# Designing a minibinder against a short chain dehydrogenase

The target is a short chain dehydrogenase from the Burkholderia cepacia complex, and the binder is a 75-residue miniprotein.

Target sequence: MHGTFPEAVEDADLDGWRAVFDTNVFGTMTLTQEIVPHMKRQKRGAIVMINTQATRKPFAGESGYAVSKGALAVAAKYLARELGVHGICANSIHMGWMWSVPTQTYFRQAAAEYGMTEEQIIAPIASNIALAKLPTDDDCARAALFLASDYANAVTGATLDANGGDFMP

Starting binder: MKISKLIKKVIEKYGLEDKADELDKYVLITADYDGDGGENGYMVVLILKDKAIVAIFDKDGDLLDDFSFPNPSAN

Modelled complex:
């Protein structure tokens, strides 16, 4: 969810893009810059950016959101490269469809708009997902905890696709 | 917004005020958890000796949800 309605990229409201960048990119980097000194003192830390497969599998109408998440994906690589000497890992998780409140709201609205049940809207989406269900917020949190744990000590600058197999880049 | 305020909220909720030496690792996870039109939610993780505490905040620093897992690195 990115604060704008879906719109064709050639007609996109670029003031809306600026607002999305202020929130996603600059907001995230501000918090990142605040926590890094604490991580440096401990010589340990993990930064995990929850991003979207839309950065690599475009979904029409989401260009501003996807572009902002693409910027964060690059930022994560720079954090990994420059902060690794301090024992800090930085990685991205690329999510696809999630069973989240915004997505459930979208399914309700789409069902009403098209005169279908929510199940009829969801089924084709779930059928394209190898695990046959939309990952939950808890699934995403667990993937993030893996990247934050000592099990991932050699993982930095990486992208983890935690999308149930919806997209395999 | 100050990350120290978010950490303090978690410390108070979990009664960790006198357990600063149990804090093993700072973790920052960023995501759009509140789903409100481009506004950021934030996930802060505190890794302790025996558990990891996950706290999810909205853009204003209000706690939306929290939970814990066993520390996967604990032996």
């Amino acid at each position: 969810m990115h604060g704008t309605f879906p719109e064709a990229v050639e007609d996109a409201d670029l003031d809306g893009w600026r607002a999305v960048f202020d929130t996603n990119v600059f907001g995230t980097m501000t918090l990142t810059q605040e926590i890094v000194p604490h991580m440096k003192r401990q010589k340990r830390g993990a930064i995990v950016m929850i991003n979207t497969q839309a950065t690599r599998k475009p979904f029409a109408g989401e260009s501003g959101y996807a572009v902002s998440k693409g910027a964060l994906a690059v930022a994560a690589k720079y954090l990994a490269r420059e902060l690794g000497v301090h024992g800090i890992c930085a990685n991205s998780i690329h999510m696809g469809w999630m069973w989240s409140v915004p997505t459930q709201t979208y399914f309700r609205q789409a069902a009403a708009e098209y005169g279908m049940t929510e199940e009829q809207i969801i089924a084709p989406i779930a059928s394209n997902i190898a695990l046959a269900k939309l990952p939950t917020d808890d699934d995403c949190a667990r993937a993030a905890l893996f990247l934050a744990s000592d099990y991932a000590n050699a993982v930095t600058g990486a992208t983890l696709d935690a999308n149930g197999g919806d997209f395999m880049p | 917004m100050k990350i120290s305020k978010l950490i303090k909220k978690v410390i108070e909720k979990y009664g960790l005020e006198d357990k600063a030496d149990e804090l093993d690792k700072y973790v920052l996870i960023t995501a759009d958890y509140d789903g409100d039109g481009g506004e950021n939610g934030y996930m802060v993780v505190l890794i302790l000796k025996d558990k990891a505490i996950v706290a999810i905040f909205d853009k204003d620093g209000d706690l939306l949800d929290d939970f814990s897992f066993p520390n996967p690195s604990a032996n």

The site is an exposed strand of the target, Gly45 to Ile50, flanked by helices. The binder's first strand pairs with it through backbone hydrogen bonds. Target Leu31 and Ile35 offer a hydrophobic patch on one side, and Ala144 and Ala148 lie on the other. Arg44 and Asp150 put charge at one end of the site, with Tyr65 and Lys69 at the far end.

Every structure and binding outcome here comes from computation, not experiment. Each candidate is compared with the parent, the best design so far, and substitutions are always in the binder.

## 1. Positions 25, 29, 40 and 73

The first candidate has methionine in place of Lys25, threonine in place of Ile29, serine in place of Asn40 and alanine in place of Ser73. Lys25 forms a salt bridge with target Asp150, and Ser73 hydrogen-bonds to that residue's backbone. Ile29 rests on target Ile50 and Ala144, and Asn40 on Thr23.

The combination is predicted to be damaging, and no reliable pose emerges. Losing a charge pair and some hydrophobic bulk could both contribute.

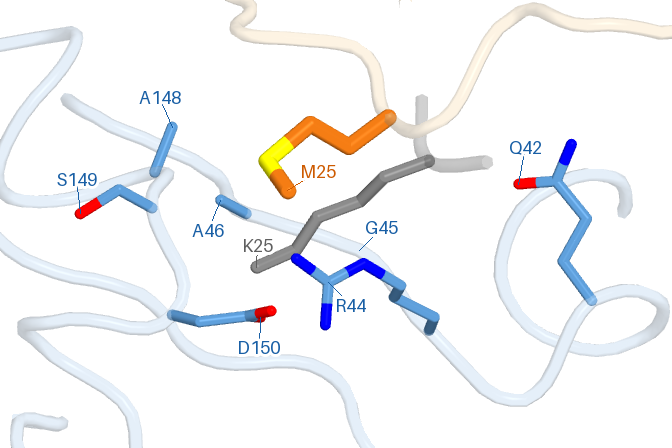
Methionine in place of Lys25 near target Arg44, Ala148 and Asp150, with the old side chain gray, the new one orange and target residues blue. Each close-up shows one of several predicted models, with close polar atoms joined by dashes; only those that persist from model to model count as bonds in the text.

## 2. Position 31

Methionine goes in place of Ala31, which touches target Ile50. The prediction is essentially level, so the parent stays. Methionine meets the same Ile50, and binder Tyr42 picks up target Gly27. The longer side chain finds no further partner, which may explain the lack of gain.

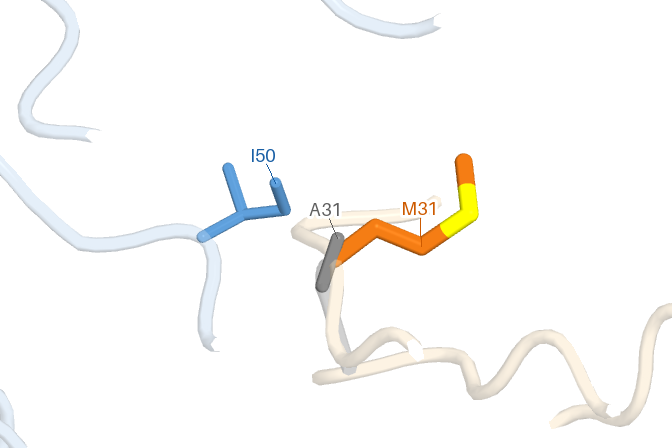
Methionine in place of Ala31, with target Ile50.

## 3. Position 26

Phenylalanine in place of Tyr26 removes the hydroxyl from a ring lying against target Ile35, His38, Met39 and Gln42. It is predicted to be tolerated, without displacing the parent. The hydroxyl may be dispensable, although the pose is too uncertain to show what the ring does.

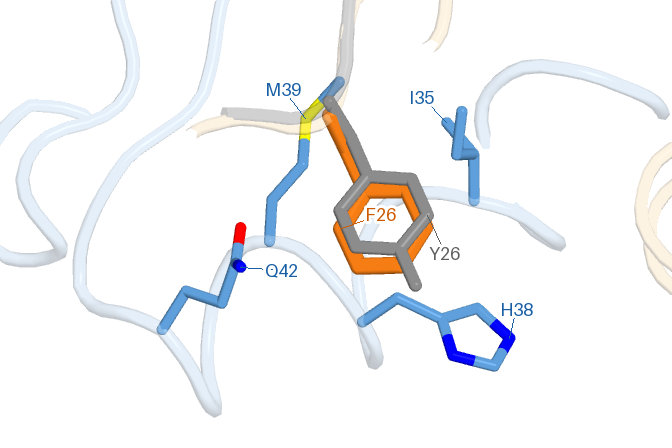
Phenylalanine in place of Tyr26, with target Ile35, His38, Met39 and Gln42.

## 4. Position 3

Here valine stands in place of Ile3, a helix residue touching target Leu31, Glu34 and Ile35. By the score the two designs are about equal, and the parent is kept. Valine is still branched and hydrophobic, but no dependable pose shows whether it keeps those contacts.

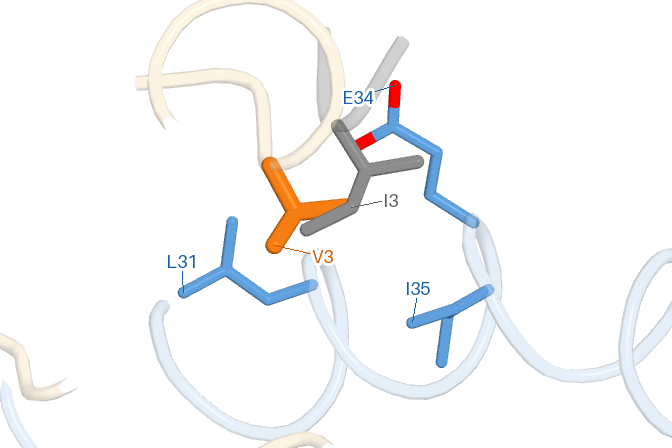
Valine in place of Ile3, with target Leu31, Glu34 and Ile35.

## 5. Positions 24, 26, 27 and 40

This candidate has lysine in place of Asp24, proline in place of Tyr26, isoleucine in place of Val27 and glutamine in place of Asn40. Asp24 forms a salt bridge with target Arg44, and Tyr26 pairs its backbone with Ala46. Val27 touches target Ala46 and Ala148, and Asn40 touches Thr23.

It comes out behind in the prediction, with no trustworthy pose. Lysine would face a like charge, and proline lacks the amide hydrogen used in strand pairing. Either could be responsible.

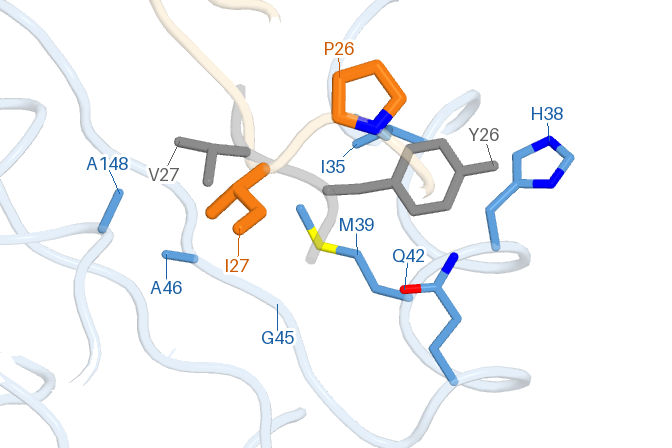
Proline in place of Tyr26 and isoleucine in place of Val27, with target Ile35, His38, Met39, Ala46 and Ala148.

## 6. Positions 3, 26, 37 and 69

Now glycine goes in place of Ile3, aspartate in place of Tyr26, serine in place of Gly37 and methionine in place of Phe69. Ile3 and Tyr26 cover the patch around target Ile35, Gly37 grazes target Gly3, and Phe69 rests against target Leu145.

The set is predicted to be tolerated, and the parent remains. With no reliable pose, contacts cannot explain why removing so much hydrophobic surface costs so little.

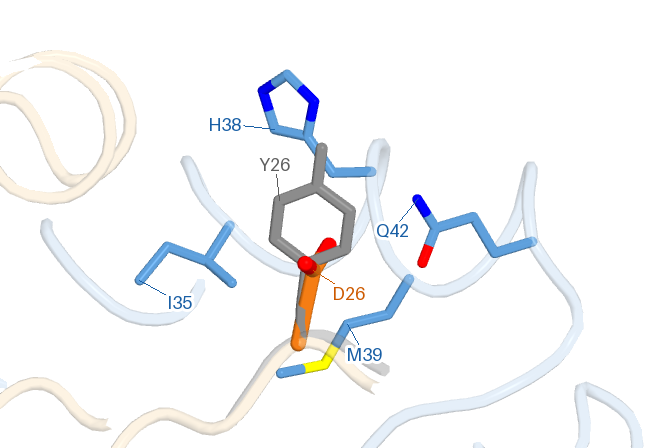
Aspartate in place of Tyr26, with target Ile35, His38, Met39 and Gln42.

## 7. Position 54

Isoleucine is tried in place of Val54, which has no lasting contact with the target. The candidate comes out even and is not adopted. Isoleucine just reaches target Ala141, and binder Pro72 meets Leu145, additions apparently too marginal to matter.

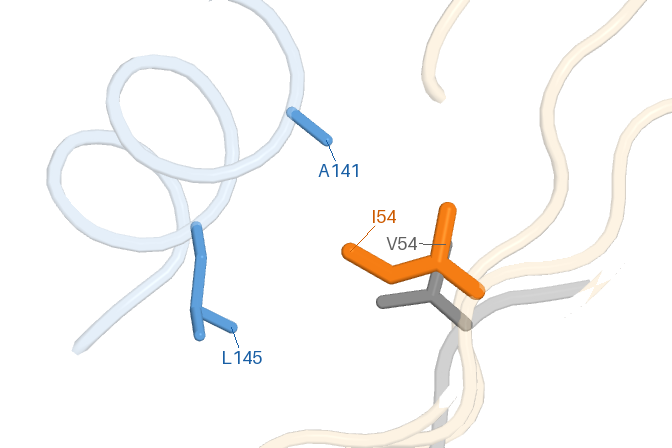
Isoleucine in place of Val54, with target Ala141 and Leu145.

## 8. Position 27

Alanine in place of Val27 shortens a side chain touching target Ala46 and Ala148. The score hardly moves, so valine stays. Alanine keeps only Ala46, while binder Tyr26 gains a backbone hydrogen bond to target Gln42 and binder Lys2 leaves Glu34. These small shifts may cancel.

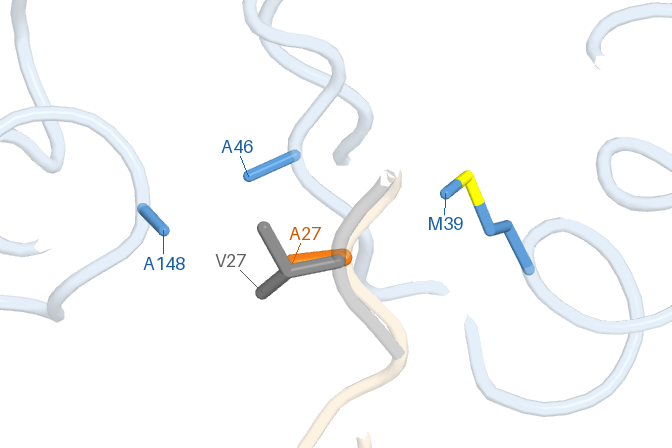
Alanine in place of Val27, with target Met39, Ala46 and Ala148.

## 9. Positions 2, 23, 25 and 30

The substitutions are proline in place of Lys2, glutamine in place of Leu23, arginine in place of Lys25 and serine in place of Thr30. On the target, Lys2 touches Glu34, Leu23 makes a backbone hydrogen bond to Gln42, and Lys25 pairs with Asp150. Thr30 touches target Thr28 and bonds to the backbone of Val48 and Ile50.

Together they are predicted to be tolerated, leaving the parent unchanged. Arginine preserves the salt bridge and serine still bonds to the target strand, but binder positions 2 and 3 lose Glu34. Retaining the core polar contacts probably keeps the result level.

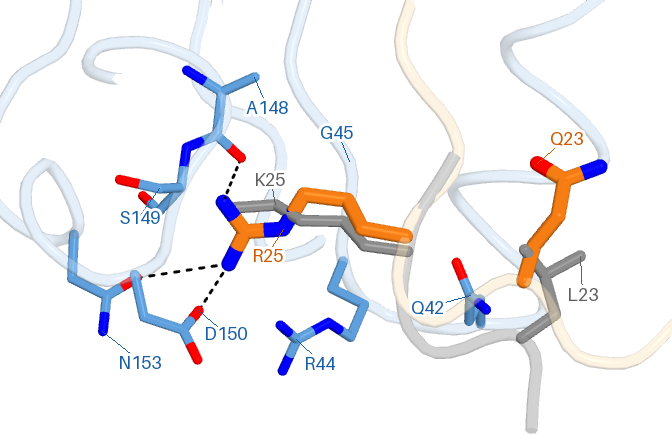
Arginine in place of Lys25 and glutamine in place of Leu23, with target Gln42, Arg44, Ser149 and Asp150.

## 10. Position 24

Glutamate in place of Asp24 lengthens the acid that pairs with target Arg44 and lies near Asp150. The prediction is a tie, and aspartate is retained. The backbone hydrogen bond to Arg44 survives, but the salt bridge goes, as does the close approach to Asp150. Lost attraction may be offset by relieved repulsion.

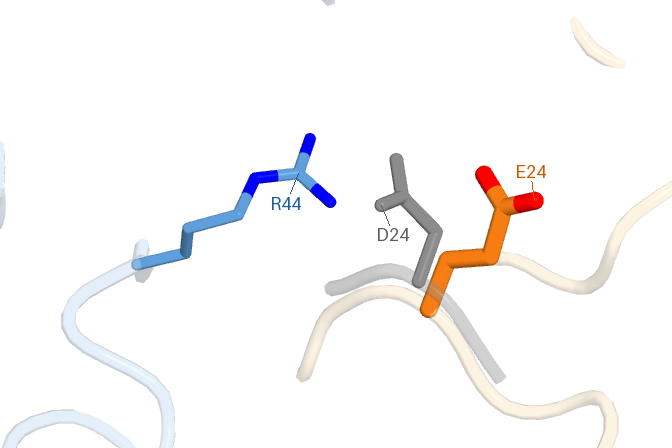
Glutamate in place of Asp24, with target Arg44.

## 11. Position 52

Glycine goes in place of Ala52, which only brushes target Leu145. This candidate is superior by the score and becomes the parent.

Glycine itself makes no persistent contact. Binder Tyr42 now touches target Gly27 and hydrogen-bonds to the backbone of Thr23, while binder Lys2 and Ser73 slip away from Glu34 and Asp150. The benefit seems indirect, perhaps a change in how the binder settles.

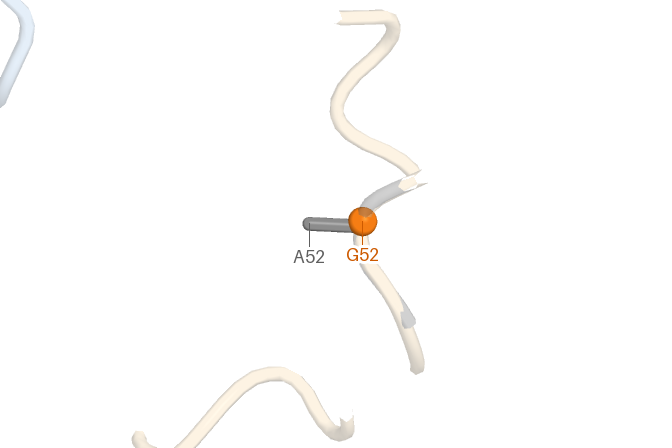
Glycine in place of Ala52, with the old binder laid onto the new pose and no target residue near enough to draw.

## 12. Positions 24, 25, 40 and 59

This candidate carries glutamate in place of Asp24, glycine in place of Lys25, glutamate in place of Asn40 and alanine in place of Lys59. Asp24 and Lys25 form the salt bridges to target Arg44 and Asp150. Asn40 touches target Thr23, which Lys59 grazes.

It comes out far behind in the prediction and has no credible pose. Glutamate at 24 was neutral alone, so suspicion falls on the others. Glycine at 25 removes a charge partner and may loosen the strand, but its effect is not isolated.

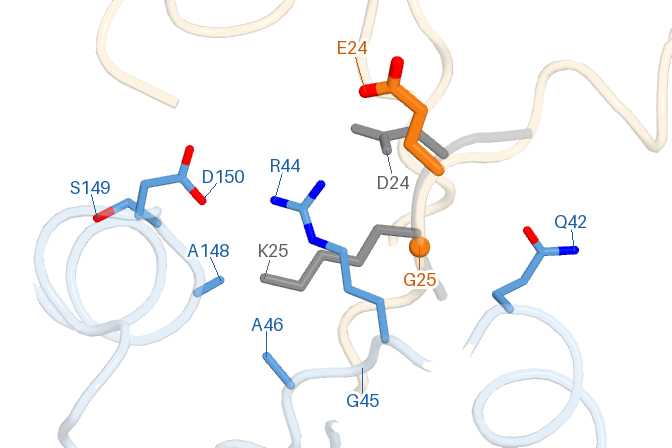
Glycine in place of Lys25 and glutamate in place of Asp24, with target Arg44, Ala148 and Asp150.

## 13. Position 44

Leucine is put in place of Val44, a second-strand residue with no regular target contact. The substitution is predicted to be advantageous and is carried forward.

Leucine lightly touches target Ile35 and binder Phe57 reaches Leu31, although Tyr42 gives up its recent contacts. Better filling over the hydrophobic patch is a plausible reason.

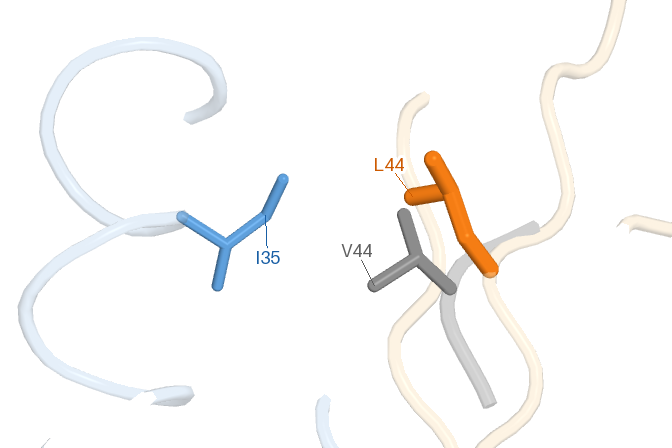
Leucine in place of Val44, with target Ile35.

## 14. Position 73

Phenylalanine goes in place of Ser73, which in this parent has no stable contact with the target. The result is inferior by the score, and serine stays. The ring lies against target Leu145, Phe146, Ser149 and Tyr151, so the contacts do not explain the loss. Touching more surface need not improve a prediction.

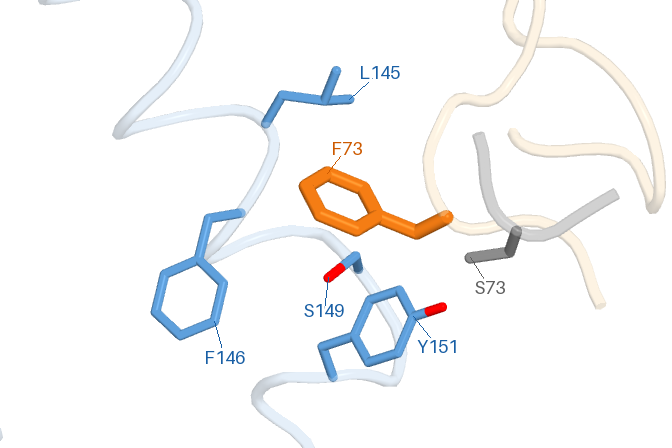
Phenylalanine in place of Ser73, with the old binder laid onto the new pose, beside target Leu145, Phe146, Ser149 and Tyr151.

## 15. Positions 23, 27, 30 and 73

Here we have isoleucine in place of Leu23, isoleucine in place of Val27, valine in place of Thr30 and phenylalanine in place of Ser73. Leu23 skims target Gln42, Val27 touches Ala46 and Ala148, and Thr30 touches Thr28 while pairing with the target strand. Ser73 is free of the target.

The candidate comes out ahead in the prediction, and all four substitutions enter the parent. Val30 keeps the pairing and adds target Met49. The isoleucines retain the earlier contacts, and Phe73 touches only Tyr151. Branched hydrophobic residues suit strands and may improve the fit here. None earns individual credit, and phenylalanine was unfavorable alone.

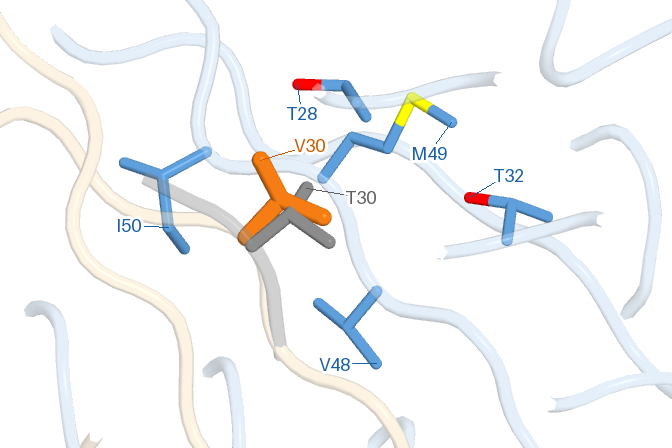
Valine in place of Thr30, with target Thr28, Val48, Met49 and Ile50.

## 16. Position 32

Proline is tried in place of Asp32, which hydrogen-bonds to target Tyr65 and forms a salt bridge with Lys69. It is predicted to be damaging and is dropped. Proline rests on target Ile50 and supplies neither polar interaction. Their loss is the likely cause, though a constrained backbone may contribute.

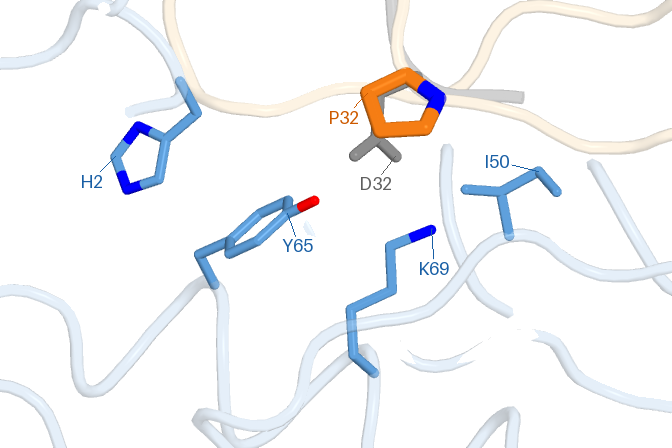
Proline in place of Asp32, with target His2, Ile50, Tyr65 and Lys69.

## 17. Positions 1, 20, 26 and 40

This candidate has serine in place of Met1, proline in place of Ala20, isoleucine in place of Tyr26 and glutamine in place of Asn40. Met1 touches target Glu34, while Ala20 has no consistent partner. Tyr26 covers target Ile35, His38, Met39 and Gln42, and Asn40 now hydrogen-bonds to Asn24 and Thr28.

It is superior by the score and becomes the parent. Gln40 hydrogen-bonds to target Thr28, Lys69 and the backbone of Thr23 and Asn24. Ile26 keeps His38, Met39 and the strand pairing, Pro20 meets Arg41, and Ser1 grazes Thr30. The binder's first helix trades its backbone bonds to Glu34 for new packing through Ile3, Leu6 and Ile7. Glutamine's longer reach and the altered helix contacts may both help, but the substitutions cannot be separated.

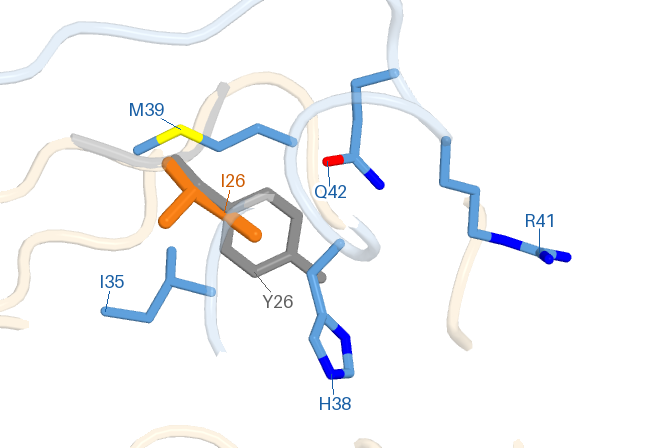
Isoleucine in place of Tyr26, with target Ile35, His38, Met39, Arg41 and Gln42.

## The resulting design

Candidate 17 is the best overall, combining the substitutions of candidates 11, 13, 15 and 17. It is far superior to the start by the score, and its interface is predicted with confidence.

Final binder: SKISKLIKKVIEKYGLEDKPDEIDKIILIVADYDGDGGEQGYMLVLILKDKGIVAIFDKDGDLLDDFSFPNPFAN

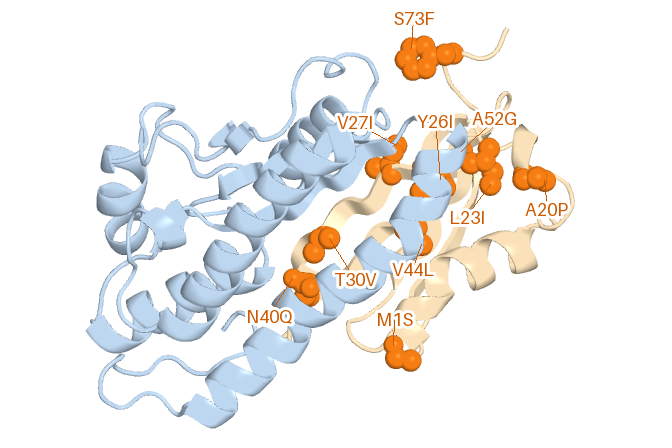
The whole final complex, with the target pale blue, the binder pale orange and side chains that differ from the start as orange spheres.

## What this target wants

The predictions favor a binder strand that pairs with target Ala46, Val48 and Ile50 through positions 26, 28 and 30. Branched hydrophobic side chains suit this stretch, as in Ile26, Ile27, Leu28 and Val30. Binder Ile3, Leu6, Ile7, Tyr42 and Leu44 cover the target helix around Leu31 and Ile35. Leucine at 44 and glycine at 52 are the only substitutions predicted to help on their own.

At the ends of the strand, the models favor complementary polar groups: aspartate at 32 for target Tyr65 and Lys69, a positive side chain at 25 for Asp150, and an acid at 24 beside Arg44. Glutamine at 40 adds hydrogen bonds near target Asn24, though it is never tested alone.

The predictions argue against proline at 32 and, less firmly because other substitutions came with them, against proline at 26, lysine at 24 and an uncharged residue at 25. Extra bulk at 31, 54 or 73 brings no predicted gain by itself.